Changing a nanobody against a Leptospira protein

The target is a dinitrogenase iron-molybdenum cofactor biosynthesis domain-containing protein from Leptospira, possibly just one domain of it.

Target sequence: MPILVTIRPRHKINTKELQLFIKTENLTNISISKFQILFFAIDQQKQILIPEDRKTPELICSIEKKIQPNVIIKCHVGPFTYTNLWSSIQIQSISFTTEDQIRHVISEADLDDVTVWL

Starting nanobody: QVKLQESGGGLVQPGESLTLSCAVSVRIDNSYSMGWYRQAPGKQREMVASIRRSGRIIYLDSVKGRFTVSRDNTKNTVKLQMNSLKPEDTAIYYCNAGDWEGLPNQQYWGQGTQVTVSS

Predicted starting complex, target first:
């Protein structure tokens, strides 16, 4: 388990407003960098939603600086407003670079092990 | 439709133990992540212990070594053994099931059971 991502939505599902507070802990014994989480907001019909003031659906949390072992860092997504009600958040990708310069992408099968929704 | 019912909360003294139990209305298997969350007055809800679909267990740092989560798929129950309880553990404890097969982050919550550790 290289990381633990904790996601706290500010607003309840089935509303038009979305804001996420994200904590990421580096659980490895080496530095990681260029951490990125990419999400989509999904309605009850499983359609991907686009925020009113945007052209694309992607919600992104990016942390460029180095994250030392056992350090927790925070990022914030939103606020966004949608025309329709969002019912769910689909994680598209979680990725980061280790200090050996290798880019890692968390597989879909591993998403459950590395993410906790609050 | 998943329904969760907690039991086992109560008032205890520091250092004592409690076992929380959660009855689950559906067959629990590797389709759900199962766990316990808590919320103290005036505080945000936090994850206490979670059994992921892989069987991996995640604990809140402050409860590691004192709390143990387990699941019994035969009895459709999830339990939280809480040892060496501290006043800081006082909260409403909620059973939670996460369903990654349907809508991502679809979660089901119990009504909560109060745990109070007197000072």
């Amino acid at each position: 388990m290289p990381i633990l991502v904790t996601i706290r939505p500010r607003h309840k599902i089935n509303t038009k407003e979305l804001q996420l507070f994200i904590k990421t802990e580096n659980l490895t014994n080496i530095s990681i960098s260029k951490f990125q989480i990419l999400f989509f907001a999904i309605d009850q019909q499983k359609q991907i939603l686009i925020p009113e003031d945007r052209k694309t659906p992607e919600l992104i949390c990016s942390i460029e600086k180095k994250i030392q072992p056992n350090v927790i860092i925070k990022c914030h997504v939103g606020p966004f407003t949608y025309t329709n009600l969002w019912s769910s958040i689909q994680i598209q990708s979680i990725s980061f670079t280790t200090e050996d310069q290798i880019r890692h992408v968390i597989s879909e099968a591993d998403l459950d092990d590395v993410t906790v929704w609050l | 439709q998943v329904k969760l019912q907690e039991s086992g909360g109560g008032l205890v003294q520091p250092g004592e133990s409690l076992t929380l139990s959660c009855a689950v209305s559906v067959r629990i298997d590797n389709s759900y992540s199962m766990g316990w969350y808590r919320q103290a007055p005036g505080k945000q809800r936090e994850m206490v212990a979670s059994i992921r679909r892989s069987g991996r267990i995640i604990y809140l740092d402050s409860v590691k070594g004192r709390f143990t989560v387990s699941r019994d798929n035969t009895k459709n129950t999830v339990k939280l053994q809480m040892n060496s309880l501290k006043p800081e553990d006082t909260a409403i404890y909620y059973c939670n099931a996460g369903d990654w097969e349907g809508l991502p982050n679809q979660q089901y919550w119990g009504q909560g059971t109060q745990v109070t550790v007197s000072s």

The site includes the target's acidic helix residues Asp112 and Asp113, its hydrophobic end from Val116 to Leu118, and a strand around Gln90. The nanobody meets it with its framework and its binding loops, the CDRs. Numbering is sequential along each chain, not by an antibody scheme. All structures and outcomes here are a model's predictions, plausible but untested by experiment.

Each mutant is made from and compared with the working design, the best so far, which at first is the starting nanobody.

What do Arg52→Tyr and Arg53→Lys in CDR2 do together with Asn105→Trp in CDR3? Both arginines form salt bridges with target Asp112, while Asn105 hydrogen-bonds to target Ser88 and rests against Trp117.

Result: The trio is predicted to impair binding severely, and no reliable pose emerges. Disturbing both partners of target Asp112 is a plausible cause, though the changes cannot be separated.

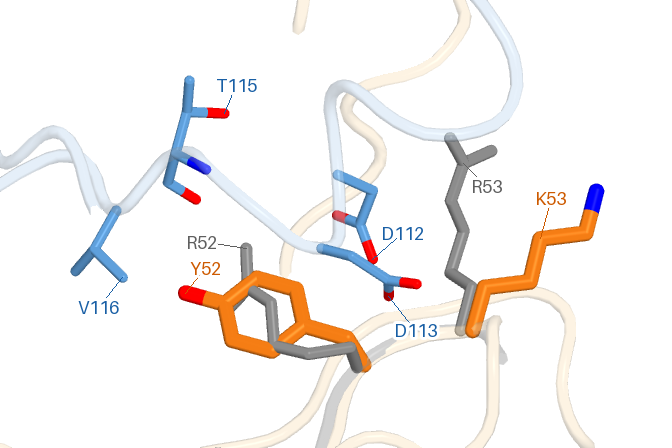
Arg52→Tyr and Arg53→Lys are laid onto the earlier pose, with old side chains gray, new ones orange, and target Asp112, Asp113, Thr115 and Val116 blue. In every panel, a dashed line is a polar contact in that particular model; the description keeps to bonds found in a majority of the models.

How does Pro104→Thr in CDR3 fare? The proline lies against target Gln90, and its backbone hydrogen-bonds to target Ser88.

Result: This change is predicted to improve binding and joins the working design. Thr104 hydrogen-bonds to target Gln90. Binder Ser33, Trp100 and Glu101 gain contacts with target Asp112, Ile91 and Lys46 respectively, although binder Arg53 loses its salt bridge. A hydroxyl and a freer backbone probably help the loop settle.

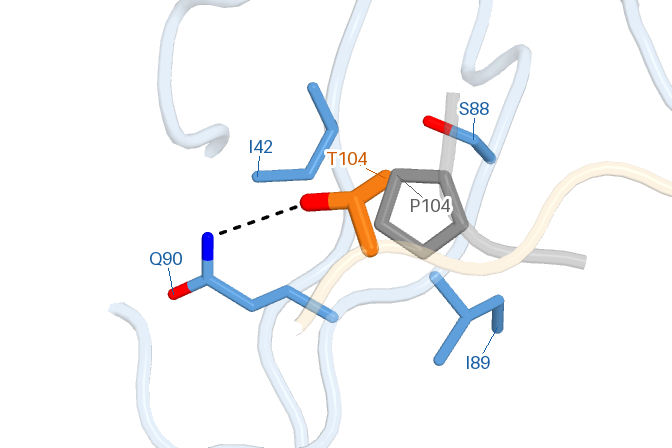
Pro104→Thr is shown with target Ile42, Ser88, Ile89 and Gln90.

What follows from Ser54→Pro in CDR2, where the serine hydrogen-bonds to target Asp113?

Result: Predicted binding is greatly impaired. The nanobody sits differently, and Pro54 makes no lasting target contact. Proline lacks both a hydroxyl and a backbone NH, and its rigid ring may distort the loop.

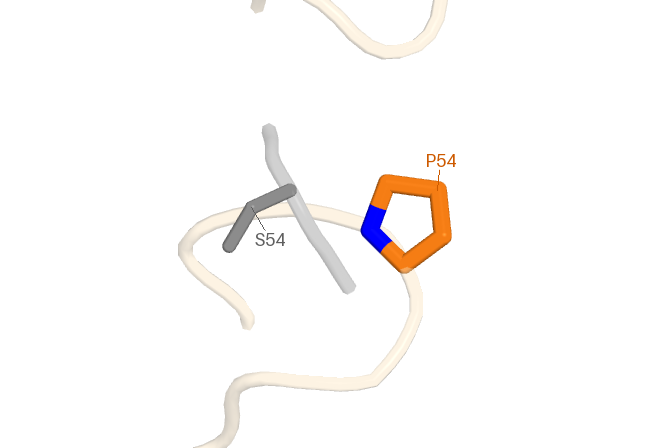
Ser54→Pro is shown with the old binder laid onto the new pose.

What is the effect of Asn30→Ser, at a CDR1 position with no stable target contact?

Result: Predicted binding is essentially unchanged, and Asn30 stays. Serine does not engage the target either, which likely explains the indifference.

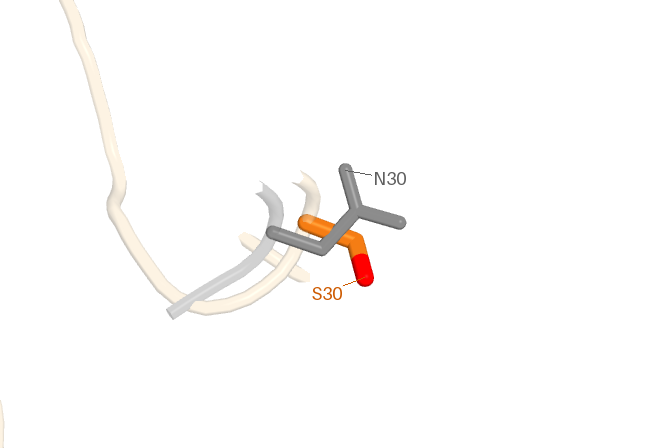
Asn30→Ser is shown with no target residue near enough to draw.

What happens when Met34→Val, Arg52→Lys and Asn105→Arg come together? Met34 in CDR1 has no regular target partner. Arg52 hydrogen-bonds to the target backbone at Asp112 and Thr115 and pairs with Asp112's charge. Asn105 now shares a backbone hydrogen bond with target Ile89 and leans on Trp117.

Result: The set is predicted to improve binding, and all three changes are carried forward. Val34 remains out of contact, and Arg105 keeps the asparagine's partners. Lys52 keeps the backbone bonds and touches target Asp113 but lacks the salt bridge, while binder Gln107 eases off target Trp117. These contacts do not explain the gain, and no single change can be credited.

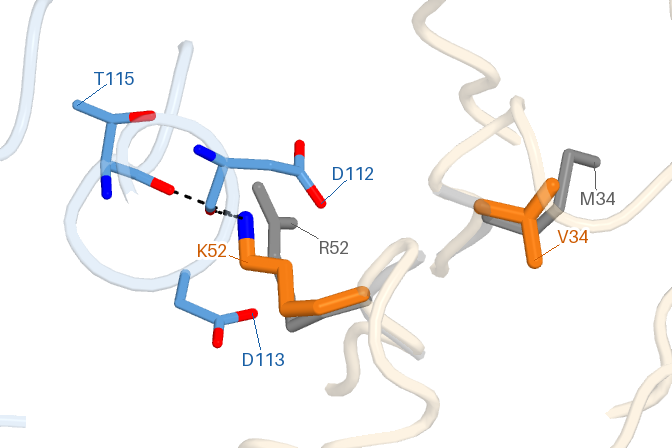
Arg52→Lys and Met34→Val are shown with target Asp112, Asp113 and Thr115.

Arg56 in CDR2 lies against target Met1. What does Arg56→Glu do?

Result: It is predicted to impair binding sharply, leaving the pose uncertain. The new negative charge may be repelled by nearby target Asp113.

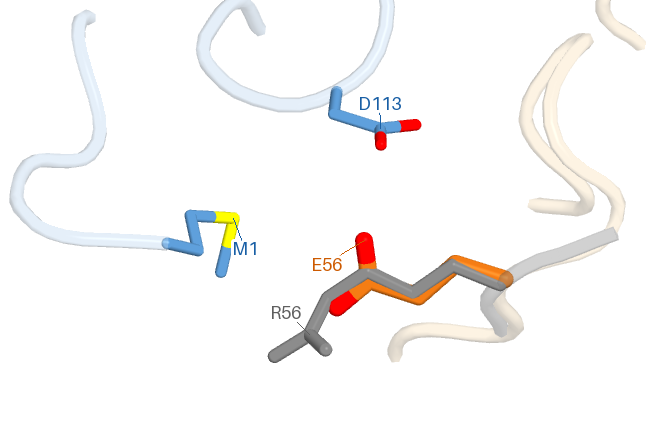
Arg56→Glu is laid onto the earlier pose beside target Met1 and Asp113.

How does a mutant with Ser33→Asn, Ile58→Tyr and Gln107→Val compare? Ser33 in CDR1 hydrogen-bonds to target Asp112. Ile58 in CDR2 grazes target Met1, Leu4 and Asp113, and Gln107 in CDR3 brushes target Trp117 and Leu118.

Result: Modelled binding is heavily impaired, with no dependable pose. Ser33 has the most specific contact to lose, making its replacement a suspect, but this mutant cannot assign blame.

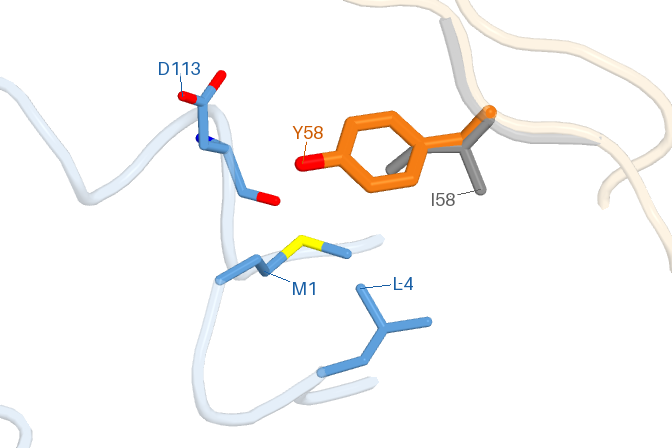
Ile58→Tyr is laid onto the earlier pose near target Met1, Leu4 and Asp113.

Glu101 in CDR3 forms a salt bridge with target Lys46. What comes of Glu101→Tyr?

Result: Little difference in binding is predicted, and Glu101 is retained. Tyrosine only skims target Lys46, and binder Trp100 loses touch with target Ile91. The salt bridge appears dispensable, perhaps because water competes for both charges.

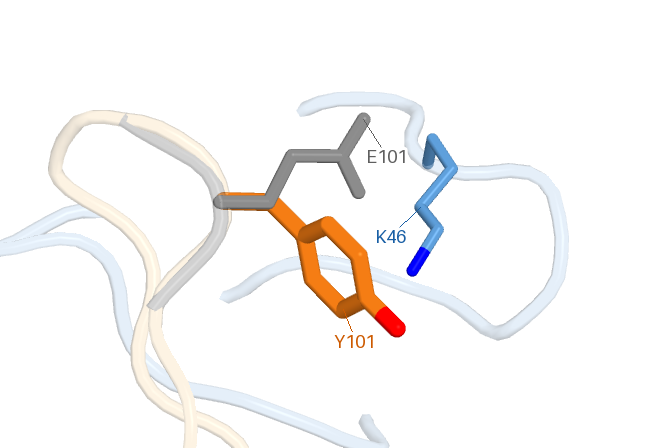
Glu101→Tyr is shown with target Lys46.

What about Gly102→Ser in CDR3, where the glycine just reaches target Glu108?

Result: Predicted binding holds level, so glycine stays. Ser102 lightly touches target Gln90 and Glu108. Binder Leu103 replaces Trp100 against target Ile91, and binder Thr104 lets go of target Gln90, suggesting that the loop has several comparable arrangements.

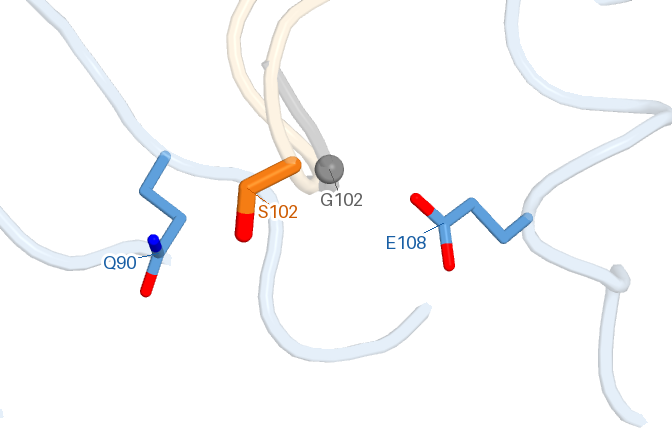
Gly102→Ser is shown with target Gln90 and Glu108.

Ser33 hydrogen-bonds to target Asp112. How does Ser33→Arg fare?

Result: The change is predicted to impair binding greatly. Arg33 forms a salt bridge with target Asp112, but CDR3 loosens: Trp100 and Thr104 lose their packing against target Trp117 and Gln90, and Arg105 loses its backbone bond to target Ile89. The long side chain probably crowds the interface, costing more than the charge pair returns.

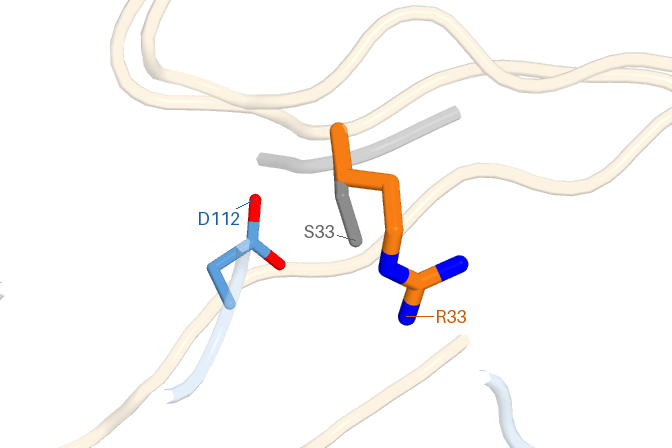
Ser33→Arg is shown with target Asp112.

What does Gln107→Thr do, given the glutamine's faint contact with target Trp117 and Leu118?

Result: Binding is expected to stay much the same, and the change is not kept. Thr107 grazes only target Trp117. Binder Leu103 and Gln106 gain contact with target Leu111 and Ser88, perhaps offsetting binder Trp100's withdrawal from target Ile91 and Trp117.

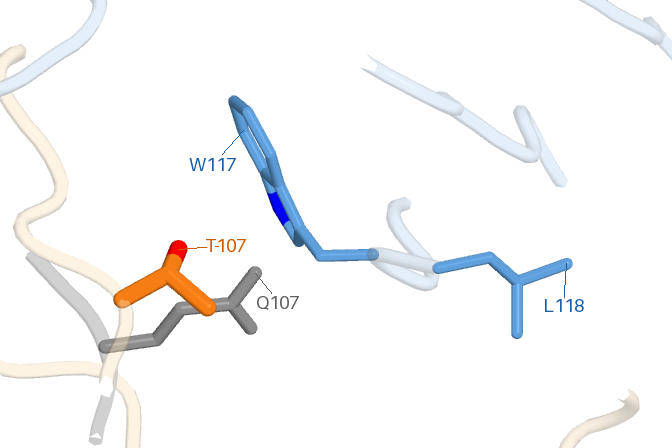
Gln107→Thr is shown with target Trp117 and Leu118.

Lys52 hydrogen-bonds to the target backbone at Asp112 and Thr115 and lies against both aspartates. What follows from Lys52→Glu?

Result: A large impairment of binding is predicted, and the nanobody cannot be placed reliably. Glutamate cannot donate hydrogen bonds to backbone carbonyls, and the aspartates likely repel it.

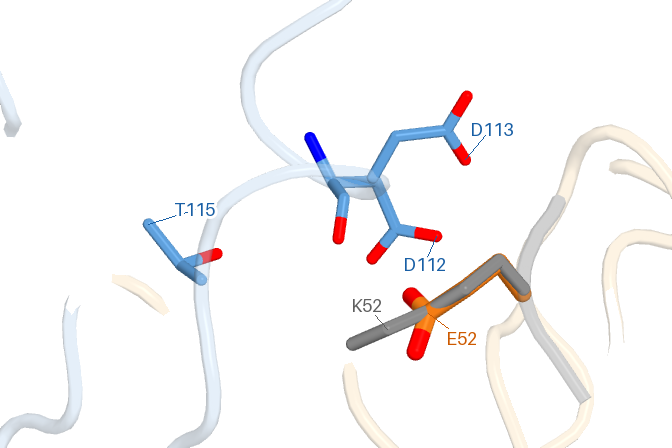
Lys52→Glu is laid onto the earlier pose beside target Asp112, Asp113 and Thr115.

And what if the same lysine, with the same contacts, undergoes Lys52→Asn?

Result: This too is predicted to impair binding strongly. Asn52 hydrogen-bonds to target Asp113 but misses the backbone. In the framework, Gln44 leaves target Arg8, and Met47 slides from target Val116 to Leu118. Position 52 seems to need length, positive charge or both.

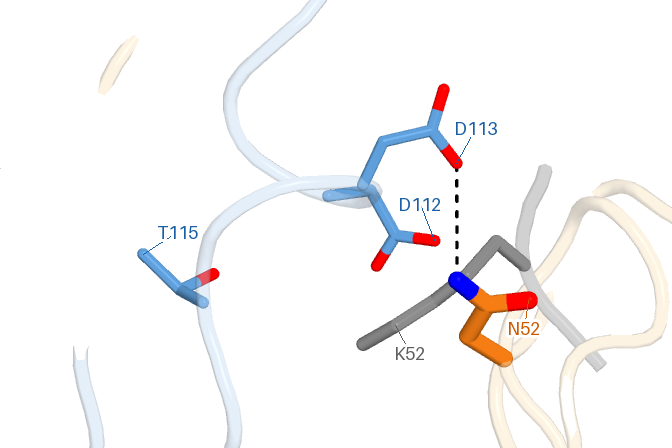
Lys52→Asn is shown with target Asp112, Asp113 and Thr115.

What is the joint effect of Trp100→Tyr, Thr104→Leu and Arg105→Ile in CDR3? Trp100 nestles among target Ile91, Leu111 and Trp117 and hydrogen-bonds to Asp112. Thr104 bonds to target Gln90, while Arg105 contacts target Ile89 and Trp117.

Result: Together they are predicted to impair binding severely. Tyr100 holds only target Asp112, Leu104 moves to target Ile42, and Ile105 rests on target Ile91 and Trp117. CDR3 loses its backbone bonds to target Ile89 and Ile91. Those losses and the smaller ring probably outweigh new salt bridges from binder Lys52 and Arg53 to target Asp112, though no change is isolated.

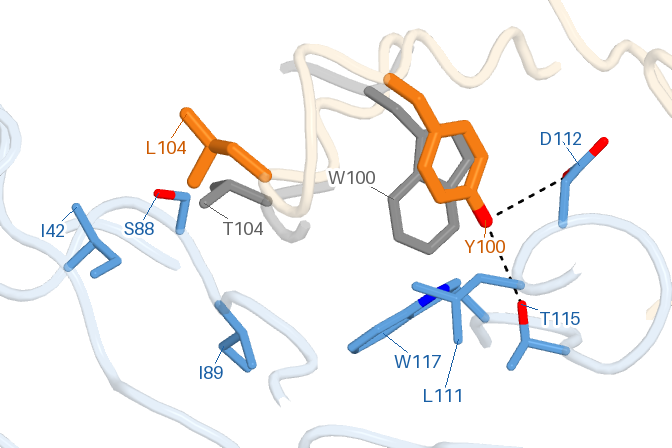
Trp100→Tyr and Thr104→Leu are shown with target residues including Ile42, Ile89, Leu111, Asp112 and Trp117.

What does Ile58→Tyr do alone, replacing a side chain that skims target Met1, Leu4 and Asp113?

Result: Predicted binding hardly moves, and Ile58 remains. Tyr58 presses against target Met1 and Leu4 and bonds to Asp113's backbone, while binder Lys52 loses contact with that aspartate. The earlier triple mutant's decline therefore likely involves Ser33→Asn, Gln107→Val or the combination.

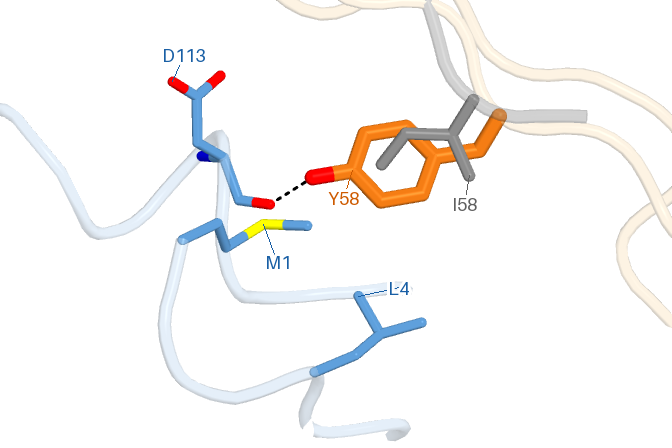
Ile58→Tyr is shown with target Met1, Leu4 and Asp113.

Gln106 in CDR3 has no lasting contact with the target. How does Gln106→Leu compare?

Result: Leucine is predicted to improve binding and enters the working design. It only brushes target Ser88, but binder Lys52 and Arg105 gain salt bridges with target Asp112, and binder Leu103 settles against target Ile91. The benefit seems indirect, perhaps arising from the loop's shape.

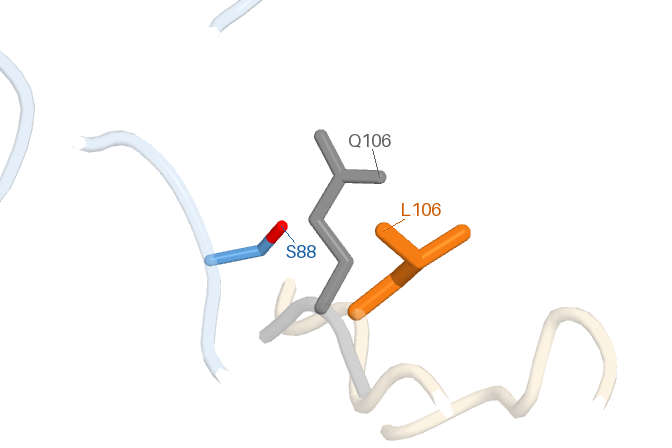
Gln106→Leu is shown with target Ser88.

Arg53 lies against target Asp112 and hydrogen-bonds to it through its own backbone. What comes of Arg53→Tyr?

Result: Computed binding is badly impaired, and no trustworthy pose is found. A bulky, neutral ring may suit this acidic surface less than a flexible, positive side chain.

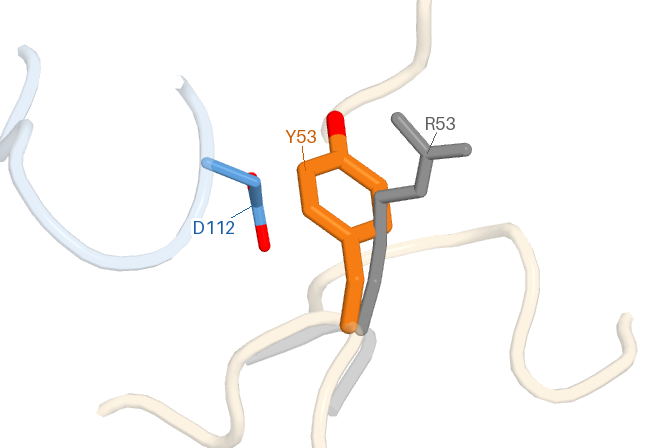
Arg53→Tyr is laid onto the earlier pose beside target Asp112.

What happens with Ser54→Arg, at the serine that hydrogen-bonds to target Asp113?

Result: No clear shift in binding is predicted, so serine stays. Arg54 forms salt bridges with target Asp110 and Asp113 and bonds to Ala109's backbone. Binder Lys52 loses its bridge to target Asp112, so gains and losses may cancel.

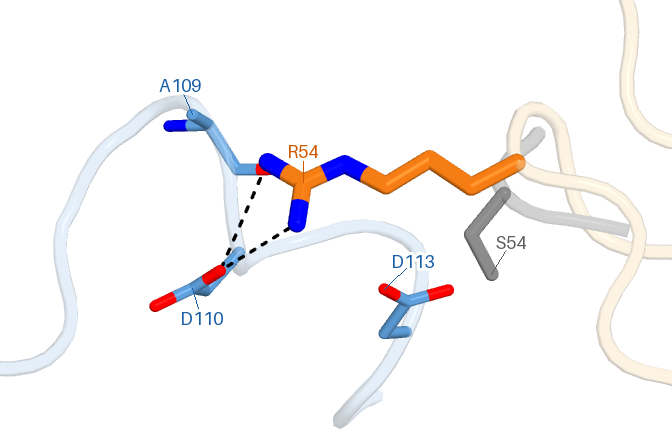
Ser54→Arg is shown with target Ala109, Asp110 and Asp113.

What does Lys52→Arg do, now that the lysine has a salt bridge with target Asp112 besides its bonds to the target backbone?

Result: Predicted binding is about equal, and lysine is kept. Arginine preserves the bonds and the bridge, losing only the contact with target Asp113. Either long, positive residue appears to serve, hinting that Arg52→Lys was not the main source of the earlier gain.

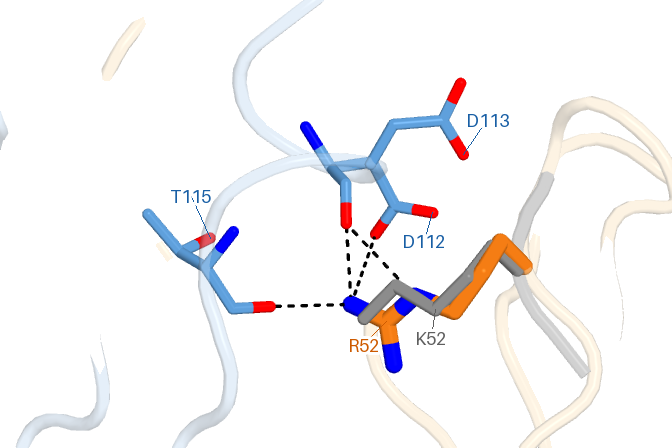
Lys52→Arg is shown with target Asp112, Asp113 and Thr115.

The best design overall carries Met34→Val, Arg52→Lys, Pro104→Thr, Asn105→Arg and Gln106→Leu. Together these are predicted to improve binding greatly over the start, with a confidently modelled interface.

Final sequence: QVKLQESGGGLVQPGESLTLSCAVSVRIDNSYSVGWYRQAPGKQREMVASIKRSGRIIYLDSVKGRFTVSRDNTKNTVKLQMNSLKPEDTAIYYCNAGDWEGLTRLQYWGQGTQVTVSS

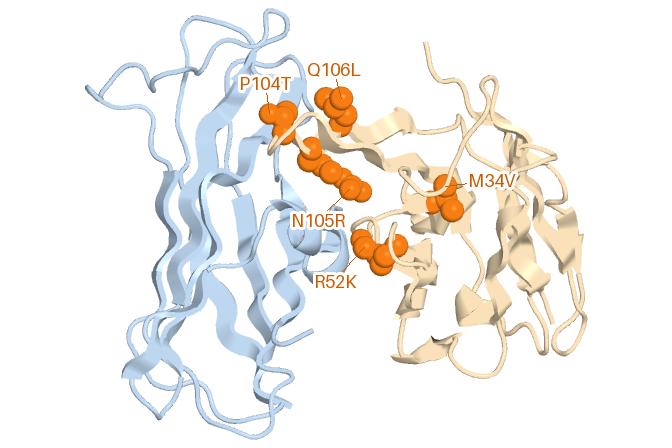
The whole final complex has the target in pale blue, the binder in pale orange, and side chains that differ from the start as orange spheres.

The predictions favor a binder that surrounds target Asp112 and Asp113 with positive charge and hydrogen-bond donors: lysine or arginine at 52, arginine at 53 and 56, and a small serine at 33. In CDR3 they favor Trp100 among the target's hydrophobic side chains, threonine at 104, leucine at 106, and backbone bonds from Leu103 and Arg105 to target Ile91 and Ile89. Framework Tyr37 and Met47 cover the target's hydrophobic end, and binder Gln44 and Arg45 meet target Arg8, though no mutant tests these four.

Binder positions 30, 58, 101, 102 and 107 tolerate the single changes tried, and 54 accepts arginine, so extra contacts alone need not improve predicted binding. The predictions disfavor glutamate at 52 or 56, asparagine at 52, tyrosine at 53, proline at 54, arginine at 33, and combinations that pull CDR3's backbone off the target strand.